# Substitutions in a nanobody directed at a teleost cystatin domain

The target was a cystatin domain-containing protein from Teleostei.

Target sequence: MGGRSEASMDEQGVKDALQYAVVEHNKERNDLYISQVAKVVKVEKQVVAGIKYYFTVEMARTSCRKGGVEKLCAVHDDPEIAAPYECTFDVWSQPWIHSIVVTKGCNH

Starting nanobody, numbered sequentially rather than by an antibody scheme: QVQLQESGGGLVQAGGSLRLSCAASGRTFNILTMGWFRQAPGKEREFVAAIDWLFDNTYDADSVKGRFAISRDNAKNTVYLQMNSLKPEDTAVYYCAADRSNLGVRKPESYAYWGQGTQVTVSS

A model of the two together, with the target as the first chain:
């Protein structure tokens, strides 16, 4: 029986983990534009050596270009351009050694 | 179920300021976006502003840009609309709205949850 349990988006560690995963996701993409979370479908966590977070999200394209300094990076208003897609992010955090590891699975 | 309660509306002179609040209660754990719409008599609800939870990205209607600012508390259960330099055309009922997604945040049909509204009246 696995030790995974549901987590809330209200938990501070959850928000930090998802922010980190999104930043890493955007670094790895060949798209000219930043993607952002359009919807959080599910969040789970598991106490291991540290905490491992499991996110299922929909991502969507914004109007913000990679390398820009824009603070307002909204998901695009046109649904054809926003083009939402599903991703999973597994984020393993071990703060005492300053380690965060993201494993992602997106349908792109 | 999510319940939204607006407060802070009232009568103010042109050029004045008001701060609206919207408190969310109930099952708020999956809410990603909260925002404000307004409706003047005989008009459609129009978008005012929205904020997302994850990165605090804000969205503003052009008609209020530079005058209104949306913000939220640390727990994301309350959003605020700071309204400055108010004009008589800002007179409307202001509605708080919330949704699980941030797709189409400028469209009222994108929001699943709505408050009952608070009246803002700007006198000339």
């Amino acid at each position: 029986m696995g030790g995974r349990s549901e987590a809330s988006m209200d938990e501070q560690g959850v928000k930090d983990a998802l922010q980190y995963a999104v930043v890493e996701h955007n670094k790895e993409r060949n798209d000219l534009y930043i993607s952002q979370v359009a919807k959080v479908v599910k969040v789970e966590k598991q106490v291991v050596a540290g905490i491992k977070y499991y996110f299922t999200v929909e991502m969507a394209r914004t109007s913000c270009r990679k390398g820009g300094v824009e603070k307002l990076c909204a998901v695009h208003d046109d649904p054809e351009i926003a083009a939402p897609y599903e991703c999973t992010f597994d984020v393993w955090s071990q703060p005492w050694i300053h380690s965060i590891v993201v494993t992602k699975g997106c349908n792109h | 179920q999510v319940q939204l309660q607006e407060s802070g509306g009232g009568l103010v002179q042109a050029g004045g300021s008001l701060r609206l609040s919207c408190a969310a209660s109930g099952r708020t754990f999956n809410i990603l976006t909260m925002g404000w719409f307004r409706q003047a008599p005989g008009k459609e609800r129009e978008f005012v502003a929205a904020i997302d939870w994850l990165f605090d990205n804000t969205y503003d209607a052009d008609s209020v840009k530079g005058r209104f600012a949306i913000s939220r508390d640390n727990a994301k259960n309350t959003v605020y609309l700071q309204m400055n330099s108010l004009k008589p055309e800002d007179t409307a009922v202001y509605y708080c709205a919330a949704d699980r997604s941030n797709l189409g945040v400028r469209k009222p049909e994108s929001y699943a949850y709505w408050g009952q509204g608070t009246q803002v009246t700007v006198s000339s």

Every structure and binding outcome here was computed, and none was measured.

## 1. T28S/L32F

Both substitutions lay in the binder's CDR1, where T28 grazed target D10 and L32 rested against target V37 and A38. Predicted affinity was about unchanged, so the starting design was kept. Neither new residue made a steady contact, and binder W53 and L54 lost some of theirs. New contacts, including those of binder N30 with target D10 and binder I31 with target M9, may have compensated.

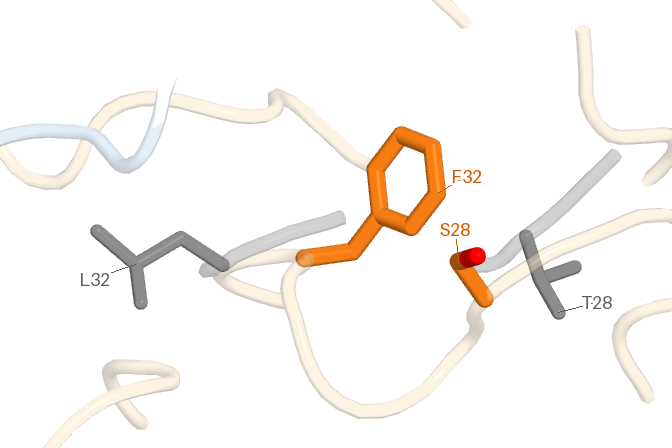
T28S/L32F with the old binder laid onto the new pose, old side chains in gray and new in orange; target residues, blue in close-ups, are too distant to appear here. Here and below, any dashes link polar atoms that lie close in one sampled model; the text follows the consensus of the predictions, so the two can differ.

## 2. F55I/N57D/Y59S/L103Y

In CDR2, F55 contacted target Q19, V22 and Q36, N57 hydrogen-bonded to the target C73 backbone, and Y59 lay against target A74. L103 in CDR3 touched target A38 and P84. The variant came out about level in the prediction and was not adopted. The CDR2 contacts thinned or shifted to target L72, while Y103 formed a hydrogen bond to target E58, possibly offsetting those losses.

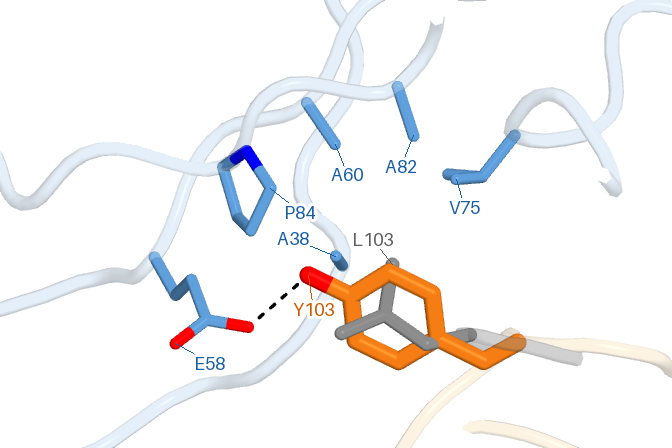
L103Y with target A38, E58, V75 and P84.

## 3. L32Q/L54Q/S101Q/N102R

Binder L32 contacted target V37 and A38, and L54 in CDR2 met target L18, Q19 and V37. In CDR3, S101 touched target K39, and N102 hydrogen-bonded to the target backbone at V37 and A38. Predicted affinity was far lower than for the starting design. The binder could not be placed reliably. Putting polar amides on a largely hydrophobic surface and crowding CDR3 were both plausible causes, but could not be separated.

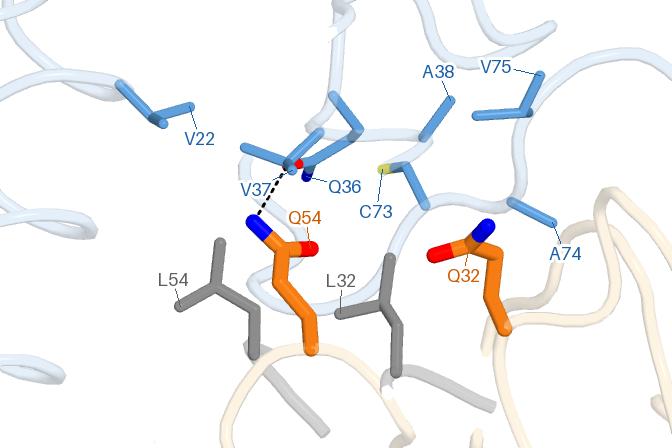
L32Q/L54Q with target V22, Q36, V37 and A38.

## 4. S101Y/L103F

Aromatic rings replaced two CDR3 residues: S101, beside target K39, and L103, against target A38 and P84. The pair was predicted to destabilize the complex severely, and the starting design was retained. No dependable binding geometry emerged, suggesting that this part of the loop lacked room for one or both rings.

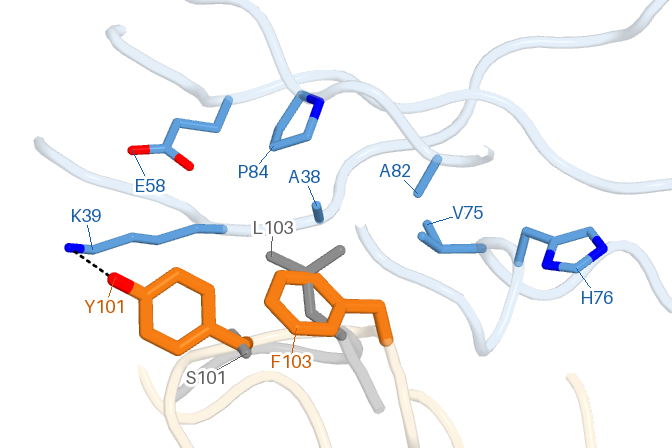
S101Y/L103F with target A38, K39, V75 and P84.

## 5. F29G/N30R

In CDR1, F29 made only glancing contact with target S8, M9 and D10, as did N30 with target M9. The variant scored above the starting design in the prediction and became the best design so far. G29 formed a backbone-to-backbone hydrogen bond with target M9, while R30 made a salt bridge to target E6 and lay against target V40. Removing the ring may have let the backbones approach, although either substitution could have supplied the gain.

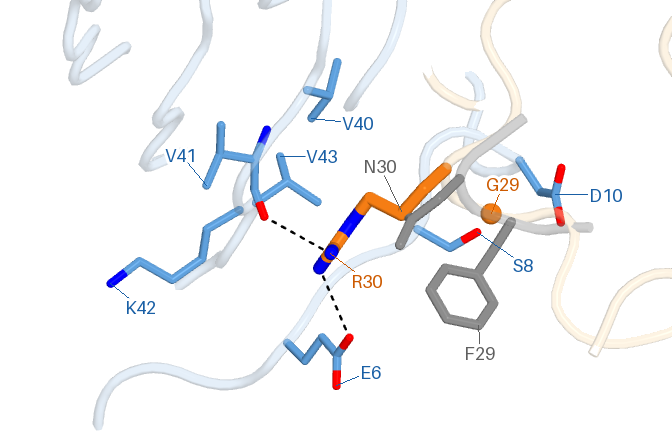
F29G/N30R with target E6, S8, D10 and V40.

## 6. F55L/R100E

Binder F55 covered target Q19, V22 and Q36, whereas R100 in CDR3 only brushed target A38, K39 and V40. The predicted effect was negative, and the pair was dropped. L55 no longer reached target V22, and E100 formed no salt bridge with target K39 despite its opposite charge. Elsewhere, target E6 switched partners from binder R30 to R27, and binder W53 lost its packing against target M9 and K15. Reduced nonpolar contact may have contributed.

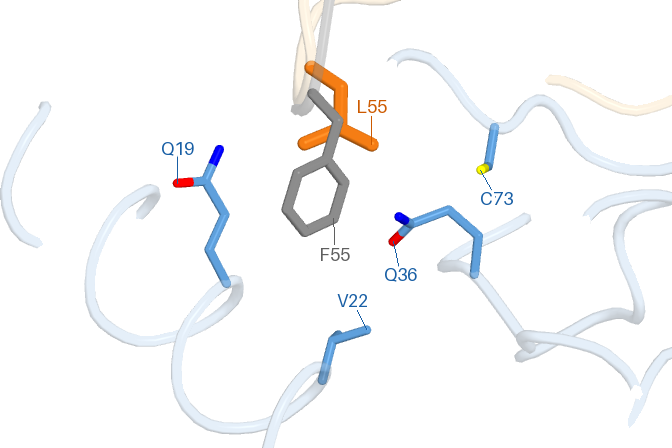
F55L with target Q19, V22, Q36 and C73.

## 7. R30L/W53L/F55L/N102L

Leucines were introduced in all three binder loops. R30 had contacted target E6 and V40, W53 target M9 and K15, F55 target Q19, V22 and Q36, and N102 target V37, A38 and V75. Predicted affinity was higher than for variant 5, and all four substitutions were carried forward.

L30 stayed on target V40, L55 stayed on target Q36, and L53 only skimmed target K15. L102 preserved the backbone hydrogen bond with target A38. Binder R27 took over the salt bridge to target E6 and binder L32 reached target V40, but L54 lost its hold on target Q19. With so much contact given up, the interface offered no clear explanation for the gain.

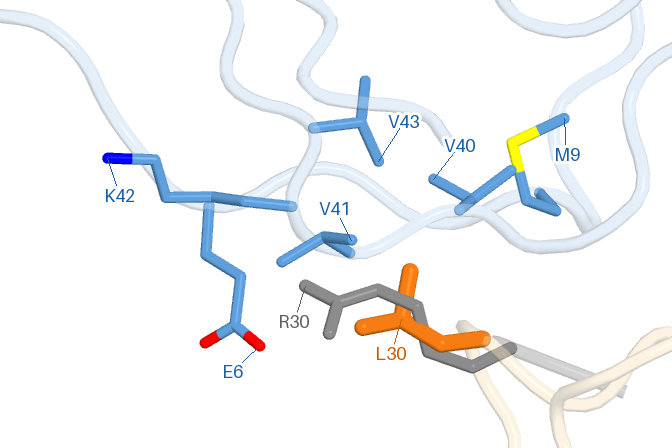
R30L with target E6, M9, V40 and V43.

## 8. G29N

Binder G29 held target M9 through a hydrogen bond between their backbones. With asparagine, the prediction was essentially the same, and glycine was kept. N29 preserved that bond, added hydrogen bonds to target E6 and the A7 backbone, and touched target S8. These extra bonds may only have repaid the cost of displacing water from the polar groups.

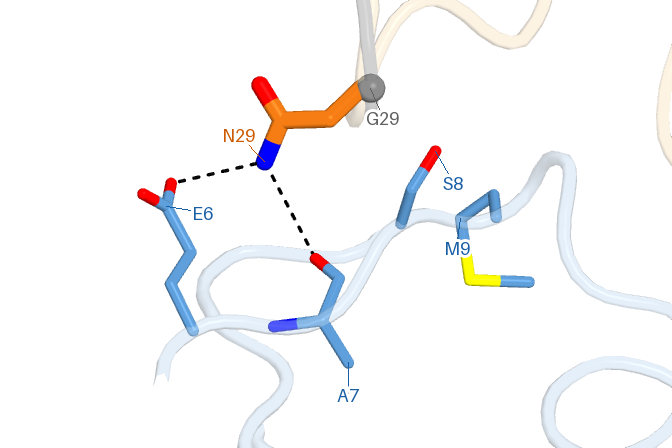
G29N with target E6, A7, S8 and M9.

## 9. S101R

The small CDR3 residue S101 sat against target K39. Arginine came out behind the best design so far in the prediction. R101 reached target E58 to form a salt bridge, but also brought a positive charge close to target K39, and binder L103 shifted from target P84 to V75. Repulsion, added bulk or both probably outweighed the new ion pair.

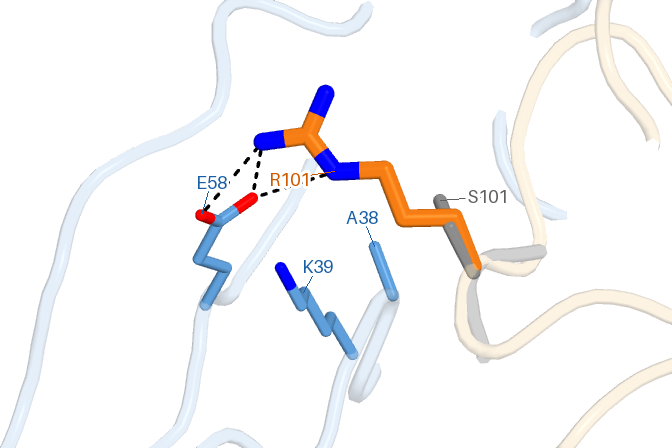
S101R with target A38, K39 and E58.

## 10. S101F

The same binder serine, next to target K39, was replaced by an uncharged aromatic residue. Predicted affinity was far lower, and serine stayed. The model yielded no trustworthy arrangement of the complex. Because phenylalanine carries no charge, the result pointed to limited space at position 101, in keeping with the earlier variants that placed glutamine, tyrosine or arginine there.

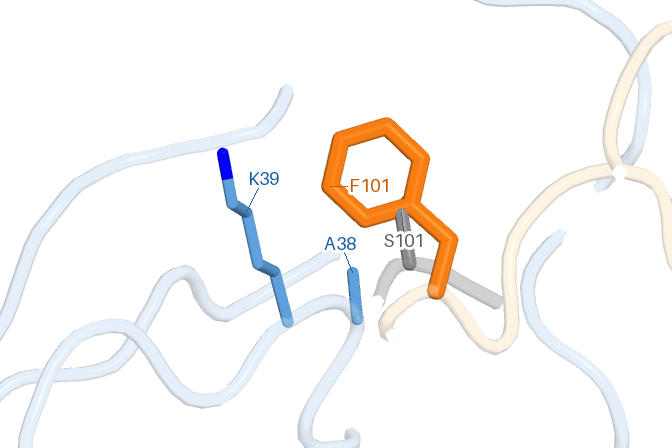
S101F with target A38 and K39.

## 11. T28R

T28 in CDR1 made marginal contact with target D10. The predicted effect of arginine was neutral, and it was not carried forward. R28 did form a salt bridge with target D10. Such a pair may add little when water competes for both charges and a flexible side chain must be held still.

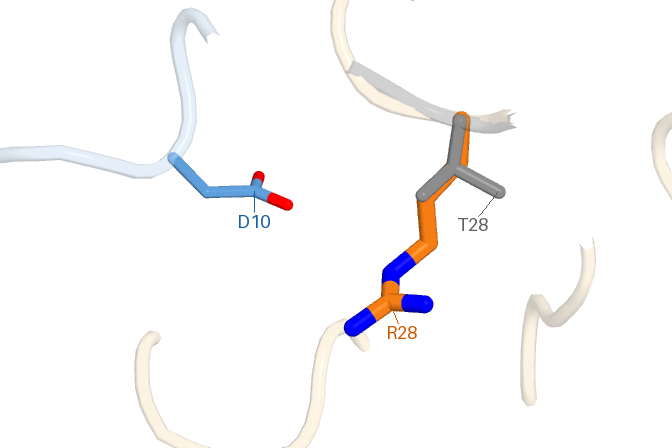
T28R with target D10.

## 12. T28I/G29D/R100I/L102I

Binder T28 grazed target D10, while G29 and L102 made backbone hydrogen bonds with target M9 and A38, respectively. R100 lay along target K39, despite their like charges, and hydrogen-bonded to the target backbone at V40 and V41. In the prediction, this variant scored far below the best design so far.

I102 kept its backbone bond, but D29 lost the one to target M9, I100 retained only packing against target K39, and I28 had no stable partner. The missing hydrogen bonds were a likely cause, perhaps compounded by an aspartate near target D10.

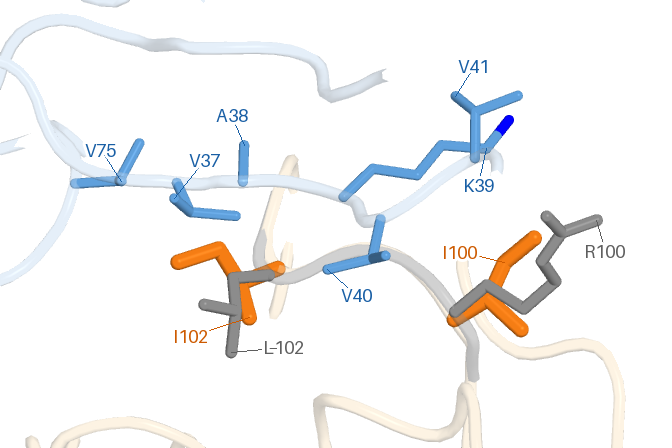
R100I/L102I with target A38, K39, V40, V41 and V75.

## 13. T33V/L55G/N57S/R100Q

T33 in CDR1 had no steady contact. Binder L55 and N57 touched target Q36 and L72, respectively, and R100 engaged target K39, V40 and V41. The combination was predicted to destabilize the complex and was discarded. V33 remained unengaged, while G55 and S57 kept only faint contacts around target L72. Q100 removed the like-charge pairing but also the hydrogen bonds to the target backbone, so losses in either CDR2 or CDR3 could have been responsible.

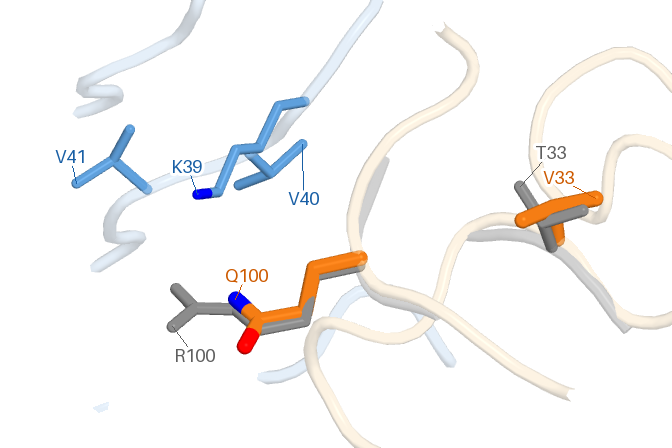
T33V/R100Q with target K39, V40 and V41.

## 14. L32D

L32 in CDR1 rested on target K39 and V40. The predicted effect of aspartate was strongly negative, and leucine was retained. No reliable binding mode was found, even though the nearby lysine offered an opposite charge. The position probably needed a nonpolar side chain: phenylalanine had been tolerated in variant 1, whereas burying a carboxylate is costly.

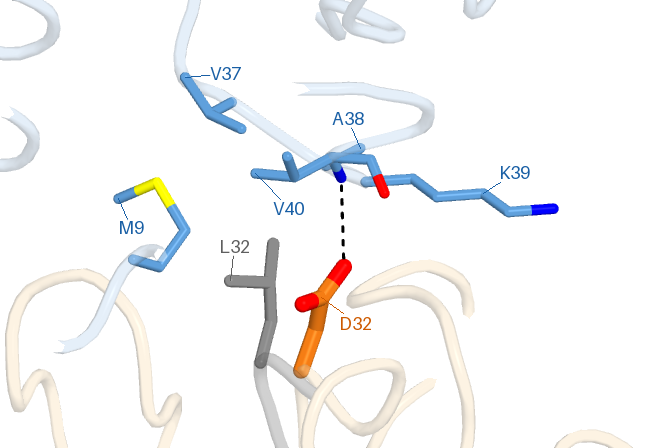
L32D with target M9, V37, K39 and V40.

## 15. Y59S

Y59 in CDR2 leaned on target A74. Serine lowered the predicted affinity, so tyrosine stayed. S59 made no lasting contact, presumably because it was too short to span the gap. The same substitution had been part of the neutral variant 2, where the other changes or the different background may have masked its cost.

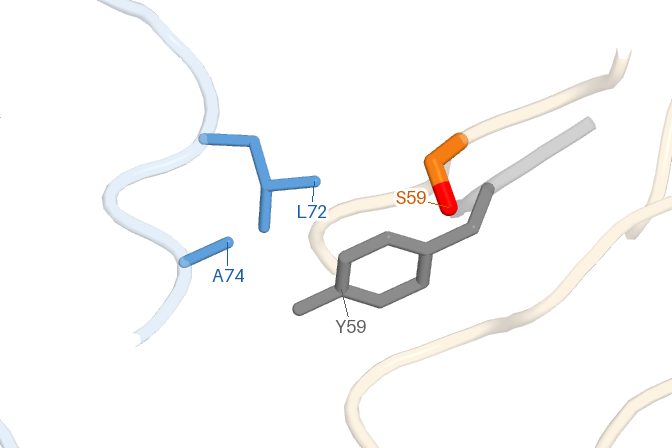
Y59S with target L72 and A74.

## 16. L53Y/N57E/S101N/R106N

In CDR2, L53 lightly touched target K15 and N57 lay against target L72. In CDR3, S101 contacted target K39 and R106 just reached target D77. The variant came out far behind in the prediction, leaving variant 7 the best design so far.

Y53 gained a backbone hydrogen bond to target K15, and E57 and N101 kept their partners, but N106 made no steady contact. Binder R100 lost its bond to target V40, and L103 moved from target P84 to V75. That shift echoed S101R, hinting that a larger residue 101 disturbed CDR3, though this variant did not isolate it.

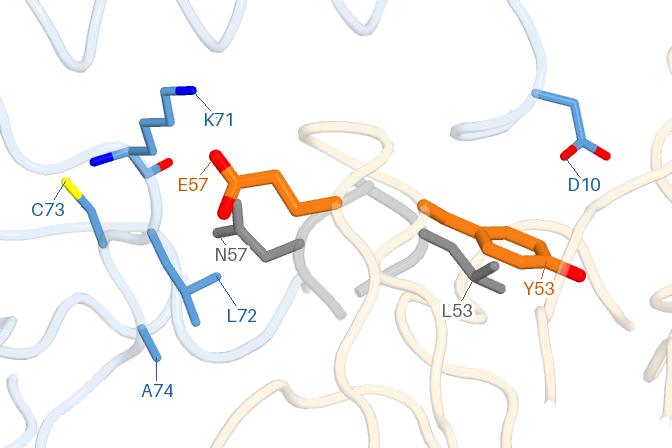
L53Y/N57E with target D10, K71, L72 and C73.

## 17. L54W

L54 in CDR2 contacted target L18 and V37. Tryptophan was predicted to stabilize the complex, and the variant became the best design so far. W54 kept both contacts, extended to target M9, K15 and Q19, and hydrogen-bonded to target Q36. Binder L32 moved from target V40 to M9. The indole probably filled the space between the target's helix and strand more completely, while offering a hydrogen-bond donor that leucine's side chain lacks.

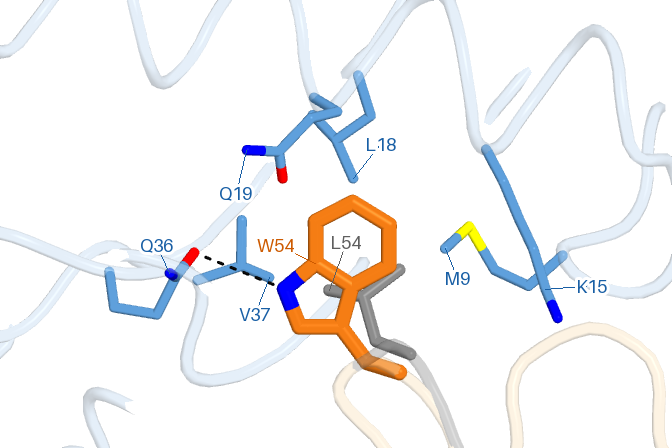
L54W with target M9, K15, L18, Q19, Q36 and V37.

## 18. G29Y

Binder G29 still paired with the backbone of target M9. The tyrosine variant scored below variant 17 in the prediction and was not kept. Y29 hydrogen-bonded to target E6 and lay against target E6 and S8, but target M9 lost both the backbone bond and its contact with binder L32. Since asparagine had preserved that bond at no cost, the bulky ring may have displaced the loop.

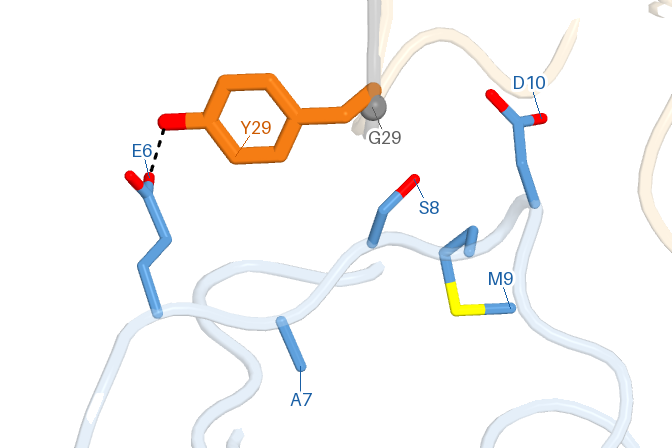
G29Y with target E6, S8, M9 and D10.

## Final design and what the predictions favored

The best design overall was variant 17, which carried F29G/N30L/W53L/L54W/F55L/N102L. Its predicted affinity was far higher than that of the starting nanobody, and its interface was modelled with confidence.

Final sequence: QVQLQESGGGLVQAGGSLRLSCAASGRTGLILTMGWFRQAPGKEREFVAAIDLWLDNTYDADSVKGRFAISRDNAKNTVYLQMNSLKPEDTAVYYCAADRSLLGVRKPESYAYWGQGTQVTVSS

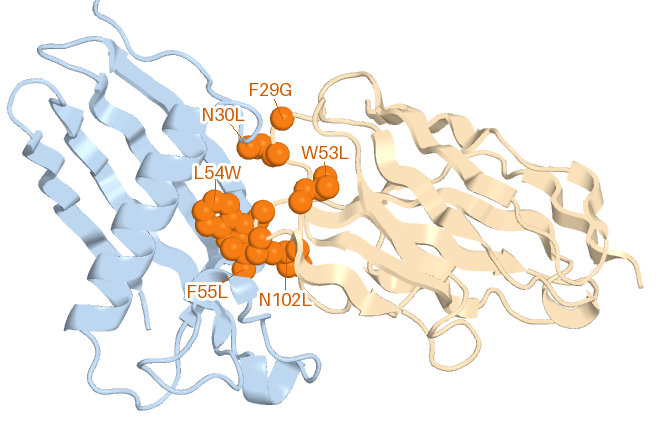
The whole final complex, with the target in pale blue, the binder in pale orange and side chains that differ from the start as orange spheres.

The predictions favored a binder that combined nonpolar packing with hydrogen bonds to the target's backbone. Those bonds included binder G29 to target M9, binder L102 to target A38, and binder R100 to target V40 and V41. Position 29 suited glycine or asparagine, which both preserved its bond. Every variant that replaced R100 fell behind, although each also carried other substitutions.

For packing, the clearest preference was tryptophan at binder position 54, against target L18, V37 and their neighbours. Leucine was favored over aspartate at position 32, and tyrosine over serine at 59, although Y59 was not among the final model's steady contacts. Leucines at 30, 53, 55 and 102 were supported only as a group, and position 101 did best as a small serine beside target K39.

The predictions argued against enlarging binder residue 101, placing an acidic group at 32, or trading backbone hydrogen bonds for side-chain contacts. Binder R27 and R106 paired with target E6 and D77 in the final model, but single substitutions that added salt bridges to target D10 or E58 brought no predicted gain.